# Nanobody mutants against a gliding motility-associated protein

The site on this target, a gliding motility-associated C-terminal domain-containing protein from Flavobacteriaceae, posed a problem of mixed chemistry. Its strands and loops displayed aromatic and aliphatic side chains among lysines, glutamates and amides, so a binder had to cover nonpolar surface while accommodating the charges beside it. All structures and changes in binding described here were computed, not measured.

Target sequence: MMDYPKYFTPNNDGYNDTWNIWSLKNQPESKIYIFDRFGKLIKQLSPAGEGWDGTFNGKPLPSTDYWFKAEYLDPKTGLNKEVNGHFSLKR

Starting nanobody (VHH, 117 residues): EVQLVESGGGLVQPGGSLTLSCAASGFTVSDYPMAWYRQAPGKKRELVAYIFPFGSTLYMKSVKGRFTISRDNAKNSVYLQMNSLRAEDTAVYYCAAINPEEFRYYWGQGTLVTVSS

Predicted structure:
Amino acid sequence: MMDYPKYFTPNNDGYNDTWNIWSLKNQPESKIYIFDRFGKLIKQLSPAGEGWDGTFNGKPLPSTDYWFKAEYLDPKTGLNKEVNGHFSLKR
Amino acid sequence: EVQLVESGGGLVQPGGSLTLSCAASGFTVSDYPMAWYRQAPGKKRELVAYIFPFGSTLYMKSVKGRFTISRDNAKNSVYLQMNSLRAEDTAVYYCAAINPEEFRYYWGQGTLVTVSS
Repeated sequence: MMDYPKYFTPNNDGYNDTWNIWSLKNQPESKIYIFDRFGKLIKQLSPAGEGWDGTFNGKPLPSTDYWFKAEYLDPKTGLNKEVNGHFSLKR
Repeated sequence: EVQLVESGGGLVQPGGSLTLSCAASGFTVSDYPMAWYRQAPGKKRELVAYIFPFGSTLYMKSVKGRFTISRDNAKNSVYLQMNSLRAEDTAVYYCAAINPEEFRYYWGQGTLVTVSS
């Protein structure tokens, strides 16, 4: 089971200000897609990057649940894998 | 210049089928998440389906099992096969390309689907 943060707090206090799937950091070519509750794709991340700060087009998004799809390569089998899940933005 | 041109809309009876096509130019459809959205009169534009560069798909609940998104990389095109159509599927259907690195949605002009007896 892939480990990922279940929430983050983008309040600029230096702690939990961004969300990413940090357990995939050794696969920088992996793609992580973040969706709002209506299915709108709002962010694409690399696991090696800074993560998502809870904004879209410079505007903060609401404190609610968001969904992700992660696509990565299983290095043992060479096959593409996907994981879906959700997390909370808490202000 | 990025262009998306939808086609295949029309009038169809409930329970019928229709295939929508989206011909893309100015970019390669397999490099970006591609989507179908729809907008019914008086309603906000809503997601129908995605197809992602790795080939996985995502559908809104109301169309899952009835609609199939696909792509043909040789024709640089994306399709929406719509089966078991219902009156509530009546809408203008839009093809979209999403460049999340530029954080831009590119839209076609839409194709009208009317489901009526």

Residues are numbered sequentially along each chain, not by an antibody scheme. Each mutant was built on and compared with the baseline, the best design at that point.

## CDR2 and CDR3 on the target strands

F52E/S56D appeared in the predictions to compromise binding. Binder Phe52 had rested against target Tyr33, Phe35, Lys69 and Glu71, while binder Ser56 had hydrogen-bonded to that same glutamate. The mutant could not be placed reliably on the target. Two new carboxylates near target Glu71 may have been repelled, although the two mutations were not separated here.

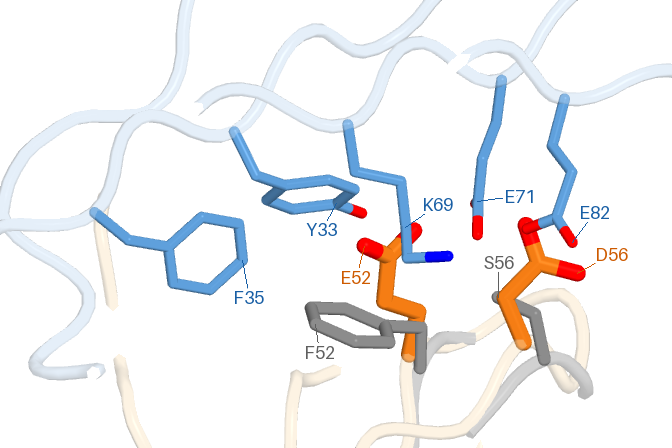
F52E/S56D overlaid on the earlier pose near target Tyr33, Phe35, Lys69 and Glu71, with old side chains gray, new ones orange and target residues blue. Throughout, dashed lines are the polar contacts of just the one model drawn; the discussion ignores those that don't recur across predictions.

F54E/Y105Q produced weaker predicted binding. Binder Phe54 had contacted target Glu71 and Asn80, and binder Tyr105 had lain against target Lys40 while hydrogen-bonding to the backbone of target Leu41. No dependable model of the complex emerged. An acid beside target Glu71, the loss of the tyrosine ring, or both could have been responsible.

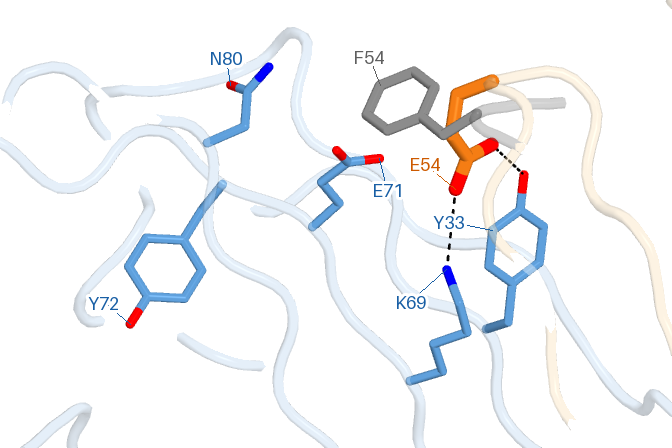
F54E beside target Tyr33, Lys69, Glu71, Tyr72 and Asn80.

The binder bearing Y50R/F54M was predicted to hold the target less well than the baseline. Binder Tyr50 had covered target Phe35 and Leu41 and hydrogen-bonded to the target backbone at Gly39 and Leu41. The mutant's position was uncertain, but a flexible, charged arginine seemed a poor substitute for that ring. Any effect of replacing binder Phe54 beside target Glu71 and Asn80 could not be distinguished.

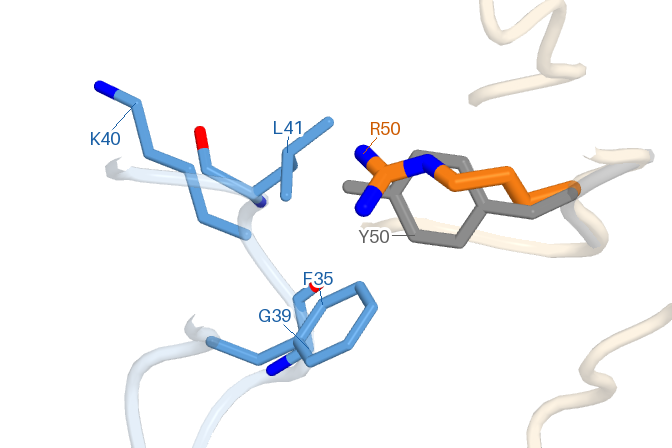
Y50R overlaid on the earlier pose, with target Phe35, Gly39, Lys40 and Leu41.

Modelled engagement of the target by the F52D mutant waned. Aspartate replaced the ring that had met target Tyr33, Phe35, Lys69 and Glu71, and no binding geometry could be assigned with confidence. This single mutation suggested that a short acid could not stand in for phenylalanine on this partly aromatic surface, even with a lysine nearby.

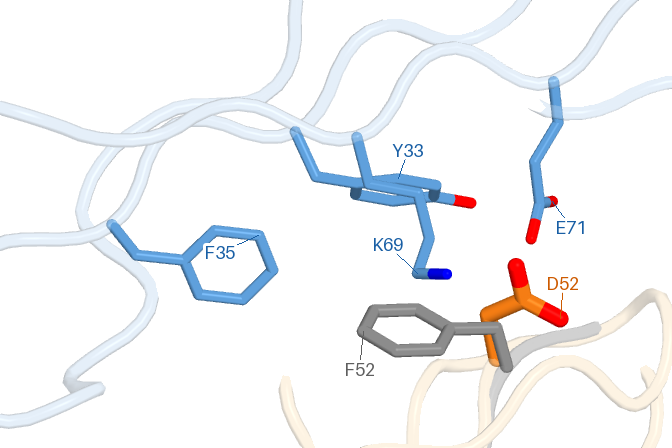
F52D overlaid on the earlier pose, with target Tyr33, Phe35, Lys69 and Glu71.

With P100N, predicted binding went down. Binder Pro100, in CDR3, had sat against target Gln44, whereas the asparagine mutant had no well-defined placement. The polar amide may have offered a poorer packing surface than the nonpolar ring.

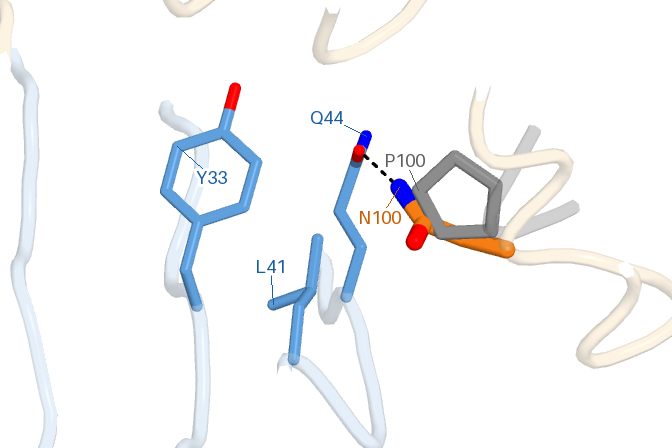
P100N beside target Tyr33, Leu41 and Gln44.

F52L appeared to impair binding in the calculations. Leucine kept binder position 52 hydrophobic, yet the contacts with target Tyr33, Phe35, Lys69 and Glu71 gave way to an uncertain complex. Hydrophobicity alone therefore seemed insufficient, and the size or flat face of the ring probably mattered. The starting design remained the baseline.

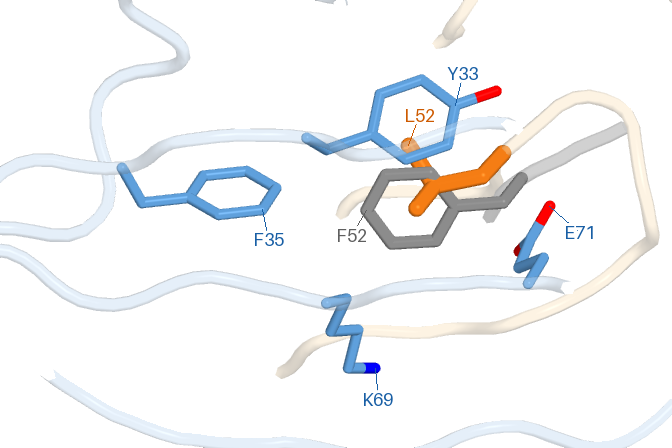
F52L beside target Tyr33, Phe35, Lys69 and Glu71.

## CDR3 near target Lys40 and Lys43

F103E produced much tighter predicted binding and became the baseline. Binder Phe103 had leaned on target Ile42, Lys43 and Phe56. Glutamate retained contact with Phe56, formed a salt bridge with Lys43 and settled against Asn57 in the target loop. It also made two hydrogen bonds to that asparagine, one through its own backbone and one to the target backbone. The gain plausibly came from pairing with charged and polar groups that a phenyl ring could only cover.

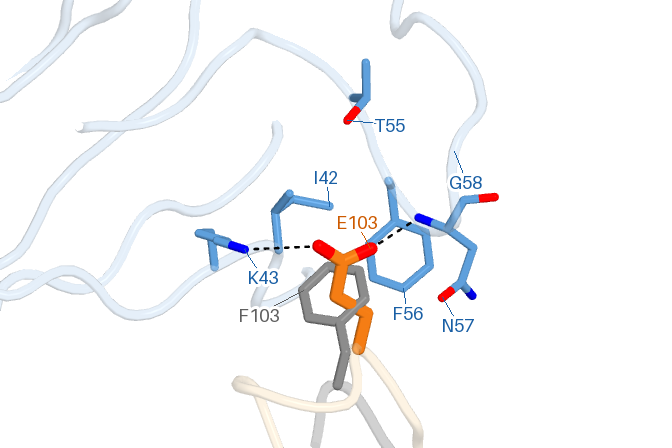
F103E beside target Ile42, Lys43, Phe56 and Asn57.

The binder carrying Y105R was predicted to hold the target far less well than the new baseline. The mutation removed the tyrosine that had lain along target Lys40 and bonded to the backbone of target Leu41, and it left no trustworthy pose. Loss of this dual contact was a likely cause, perhaps compounded by a positive charge next to the lysine.

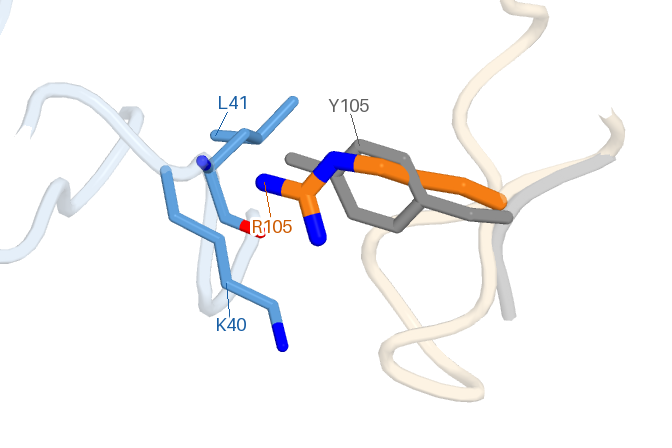
Y105R overlaid on the earlier pose, with target Lys40 and Leu41.

## Around target Glu71 and Gln44

Computed engagement by the F54H/P100V mutant intensified, and both mutations were carried forward. Binder His54 only grazed target Glu71, where phenylalanine had contacted both Glu71 and Asn80. Binder Val100 kept the proline's contact with target Gln44 and added one with target Leu41. Extra nonpolar packing by valine was a reasonable explanation, as was removal of a hydrophobic ring from polar surroundings, but neither mutation was tested alone.

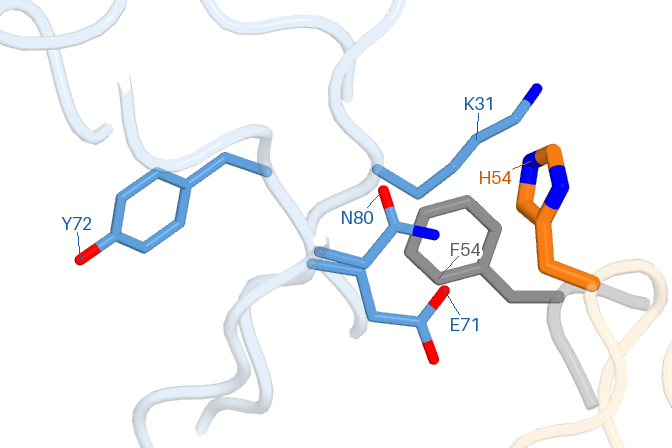
F54H beside target Lys31, Glu71, Tyr72 and Asn80.

With H54S/R104K, predicted binding went up, and this mutant became the baseline. Binder Ser54 replaced the histidine's marginal contact with a hydrogen bond to target Glu71, a role well suited to a small hydroxyl donor. Neither arginine nor lysine at binder position 104 touched the target consistently. The contacts thus pointed toward serine, although a contribution from the lysine could not be excluded.

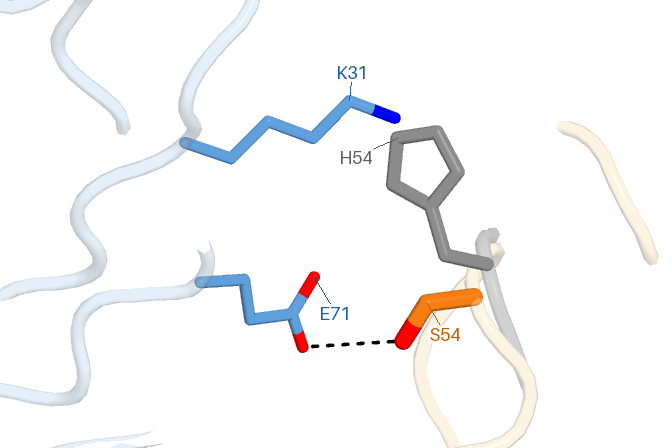
H54S beside target Lys31 and Glu71.

## CDR1 and the contacts of CDR2 and CDR3

D31T appeared neutral in the predictions and was not retained. Binder position 31, in CDR1, made no persistent target contact as either aspartate or threonine, consistent with its charge mattering little to the interface.

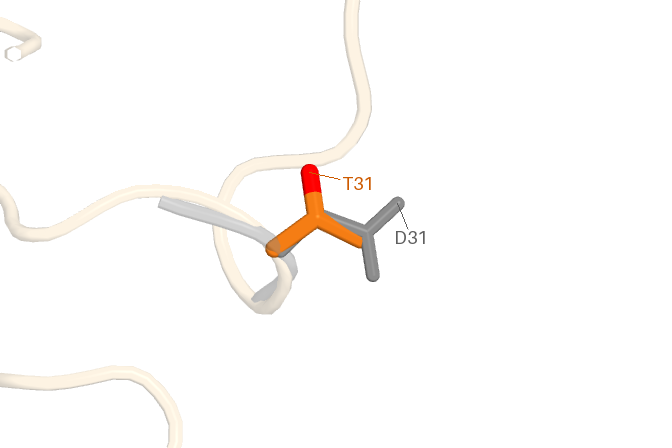
D31T, with no target residue close enough to be drawn.

F52S/E103D produced much weaker predicted binding. In the baseline, binder Phe52 met target Tyr33, Phe35 and Lys69, while binder Glu103 engaged target Lys43, Phe56 and Asn57. The mutant could not be positioned with confidence. Serine removed a ring that earlier single mutants had shown to be sensitive, and aspartate, one methylene shorter than glutamate, may have reached its partners less easily. The cost of that shortening alone remained unknown.

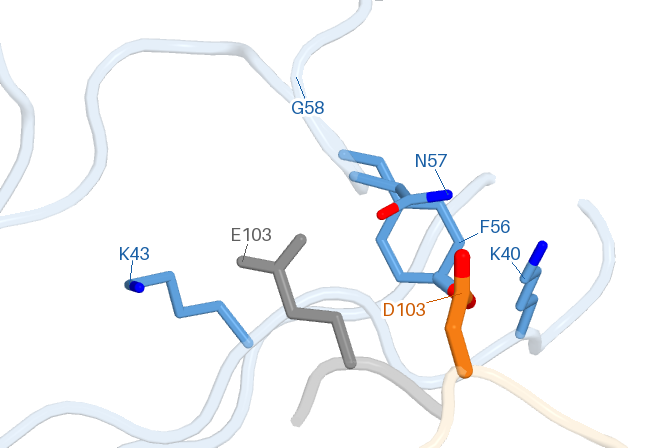
E103D beside target Lys40, Lys43, Phe56 and Asn57.

The binder bearing N99D/Y105D was expected to hold the target less well than the baseline. Binder position 99 had no stable contact before or after. Binder Asp105 formed a salt bridge with target Lys40 in place of the tyrosine's packing and its hydrogen bond to target Leu41. Elsewhere, binder Val100 gained contact with target Lys43, but binder Glu103 lost its salt bridge to that lysine and the bond from its own backbone to target Asn57. The new ion pair apparently did not repay these losses.

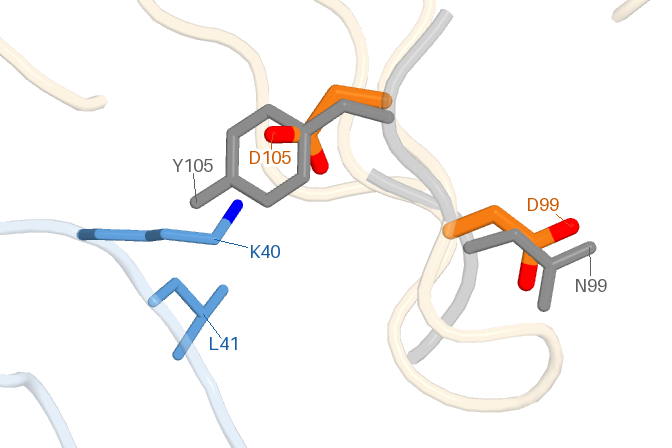
N99D/Y105D with target Lys40 and Leu41.

Predicted engagement by the E101D/Y105D mutant waned sharply. Binder Asp101 brushed target Gln44, whereas the glutamate had made no lasting contact. Binder Asp105 again traded the tyrosine's interactions for a salt bridge with target Lys40, and this time binder Glu103 lost its salt bridge and both hydrogen bonds to target Asn57. Both mutants containing Y105D thus disturbed position 103, suggesting that the CDR3 contacts depended on one another.

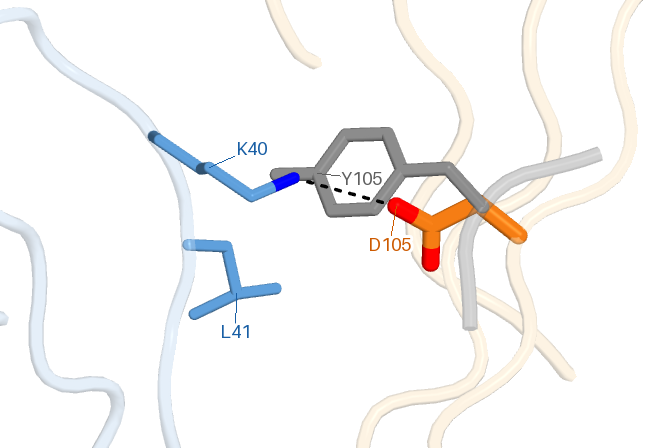
Y105D beside target Lys40 and Leu41.

With T28P, computed binding stayed about the same, and the baseline was kept. Neither threonine nor proline at this binder CDR1 position engaged the target steadily, which may explain why a more constrained backbone was tolerated.

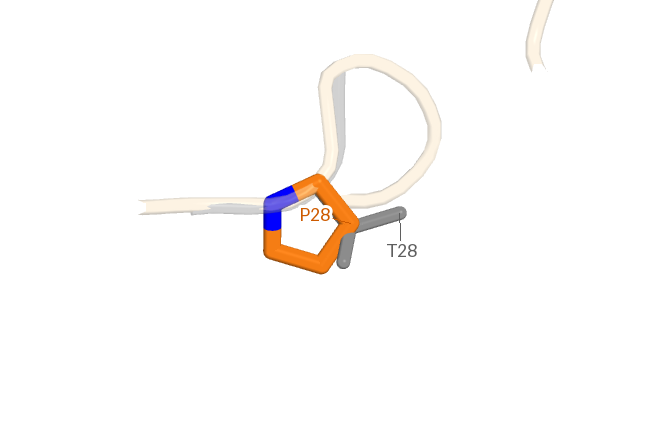
T28P, with no target residue near enough to be shown.

## The surface around target Leu41

P33S/V100D appeared to compromise binding in the models. Binder Pro33 and Val100 had both rested on target Leu41. Serine made only glancing contact with target Tyr33, Leu41 and Gln44, while aspartate stayed against Gln44 and hydrogen-bonded to its backbone but left Leu41. Binder Leu58 also lost contact with target Lys69. The added hydrogen bond seemingly did not offset the reduced nonpolar cover over the target leucine.

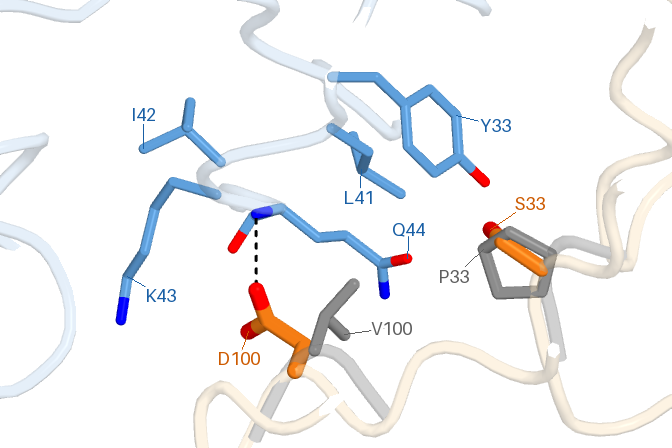
P33S/V100D beside target Tyr33, Leu41, Lys43 and Gln44.

P33M/Y50S produced far weaker predicted binding. Binder Met33 kept the proline's contact with target Leu41 and also reached target Phe35. Binder Ser50, however, retained neither the tyrosine's packing on those residues nor its hydrogen bonds to the target backbone. Other contacts shifted: binder Tyr37 bonded to the backbone of target Gly39, binder Lys44 and Leu47 engaged target Phe38, and binder Leu58 left target Lys69. Loss of the tyrosine was the likelier cause, although the pairing prevented a firm assignment.

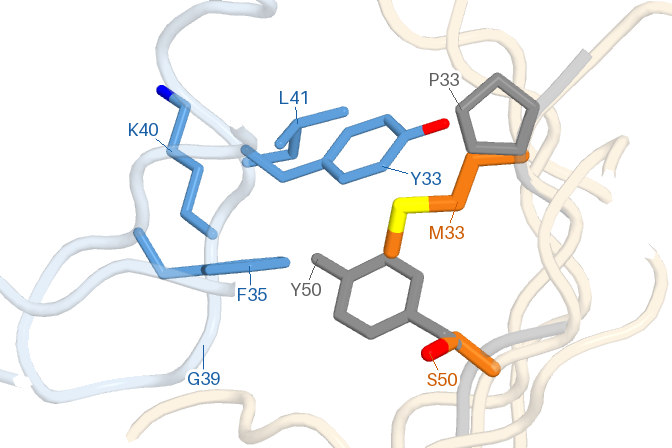
P33M/Y50S beside target Tyr33, Phe35, Gly39, Lys40 and Leu41.

## The complete interface

The best design carried F54S/P100V/F103E/R104K. It was predicted to bind far better than the starting nanobody, and its interface was modelled with confidence.

Final sequence: EVQLVESGGGLVQPGGSLTLSCAASGFTVSDYPMAWYRQAPGKKRELVAYIFPSGSTLYMKSVKGRFTISRDNAKNSVYLQMNSLRAEDTAVYYCAAINVEEEKYYWGQGTLVTVSS

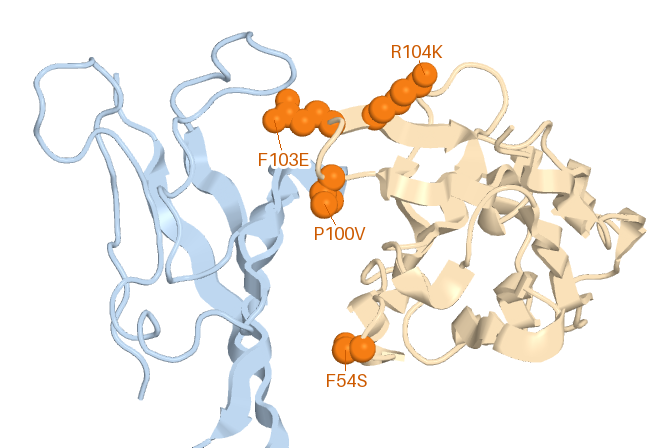
The final complex, with the target pale blue, the binder pale orange and the side chains that differ from the start as orange spheres.

The predictions favored a nonpolar core with matched polar contacts around it. Binder Tyr50 and Phe52, supported by Pro33, Leu58, Ile98 and Val100, covered target Tyr33, Phe35 and Leu41. Position 52 did best as phenylalanine, and position 100 with a compact nonpolar side chain. Tyrosine was preferred at binder positions 50 and 105, where it combined packing with hydrogen bonding to the target backbone.

Around this core, the clearest predicted gain came from glutamate at binder position 103, facing target Lys43 and Asn57. Small hydroxyl side chains at binder positions 54 and 56 suited target Glu71, although the evidence there, as at positions 33 and 50, came only from paired mutations. The CDR1 substitutions at positions 28 and 31 made little difference.

The predictions disfavored replacing the rings at binder positions 50, 52 and 105, placing acids near target Glu71, and putting polar side chains over target Leu41. A new salt bridge or hydrogen bond was not favored when it came at the expense of that packing or of the contacts made by binder Glu103.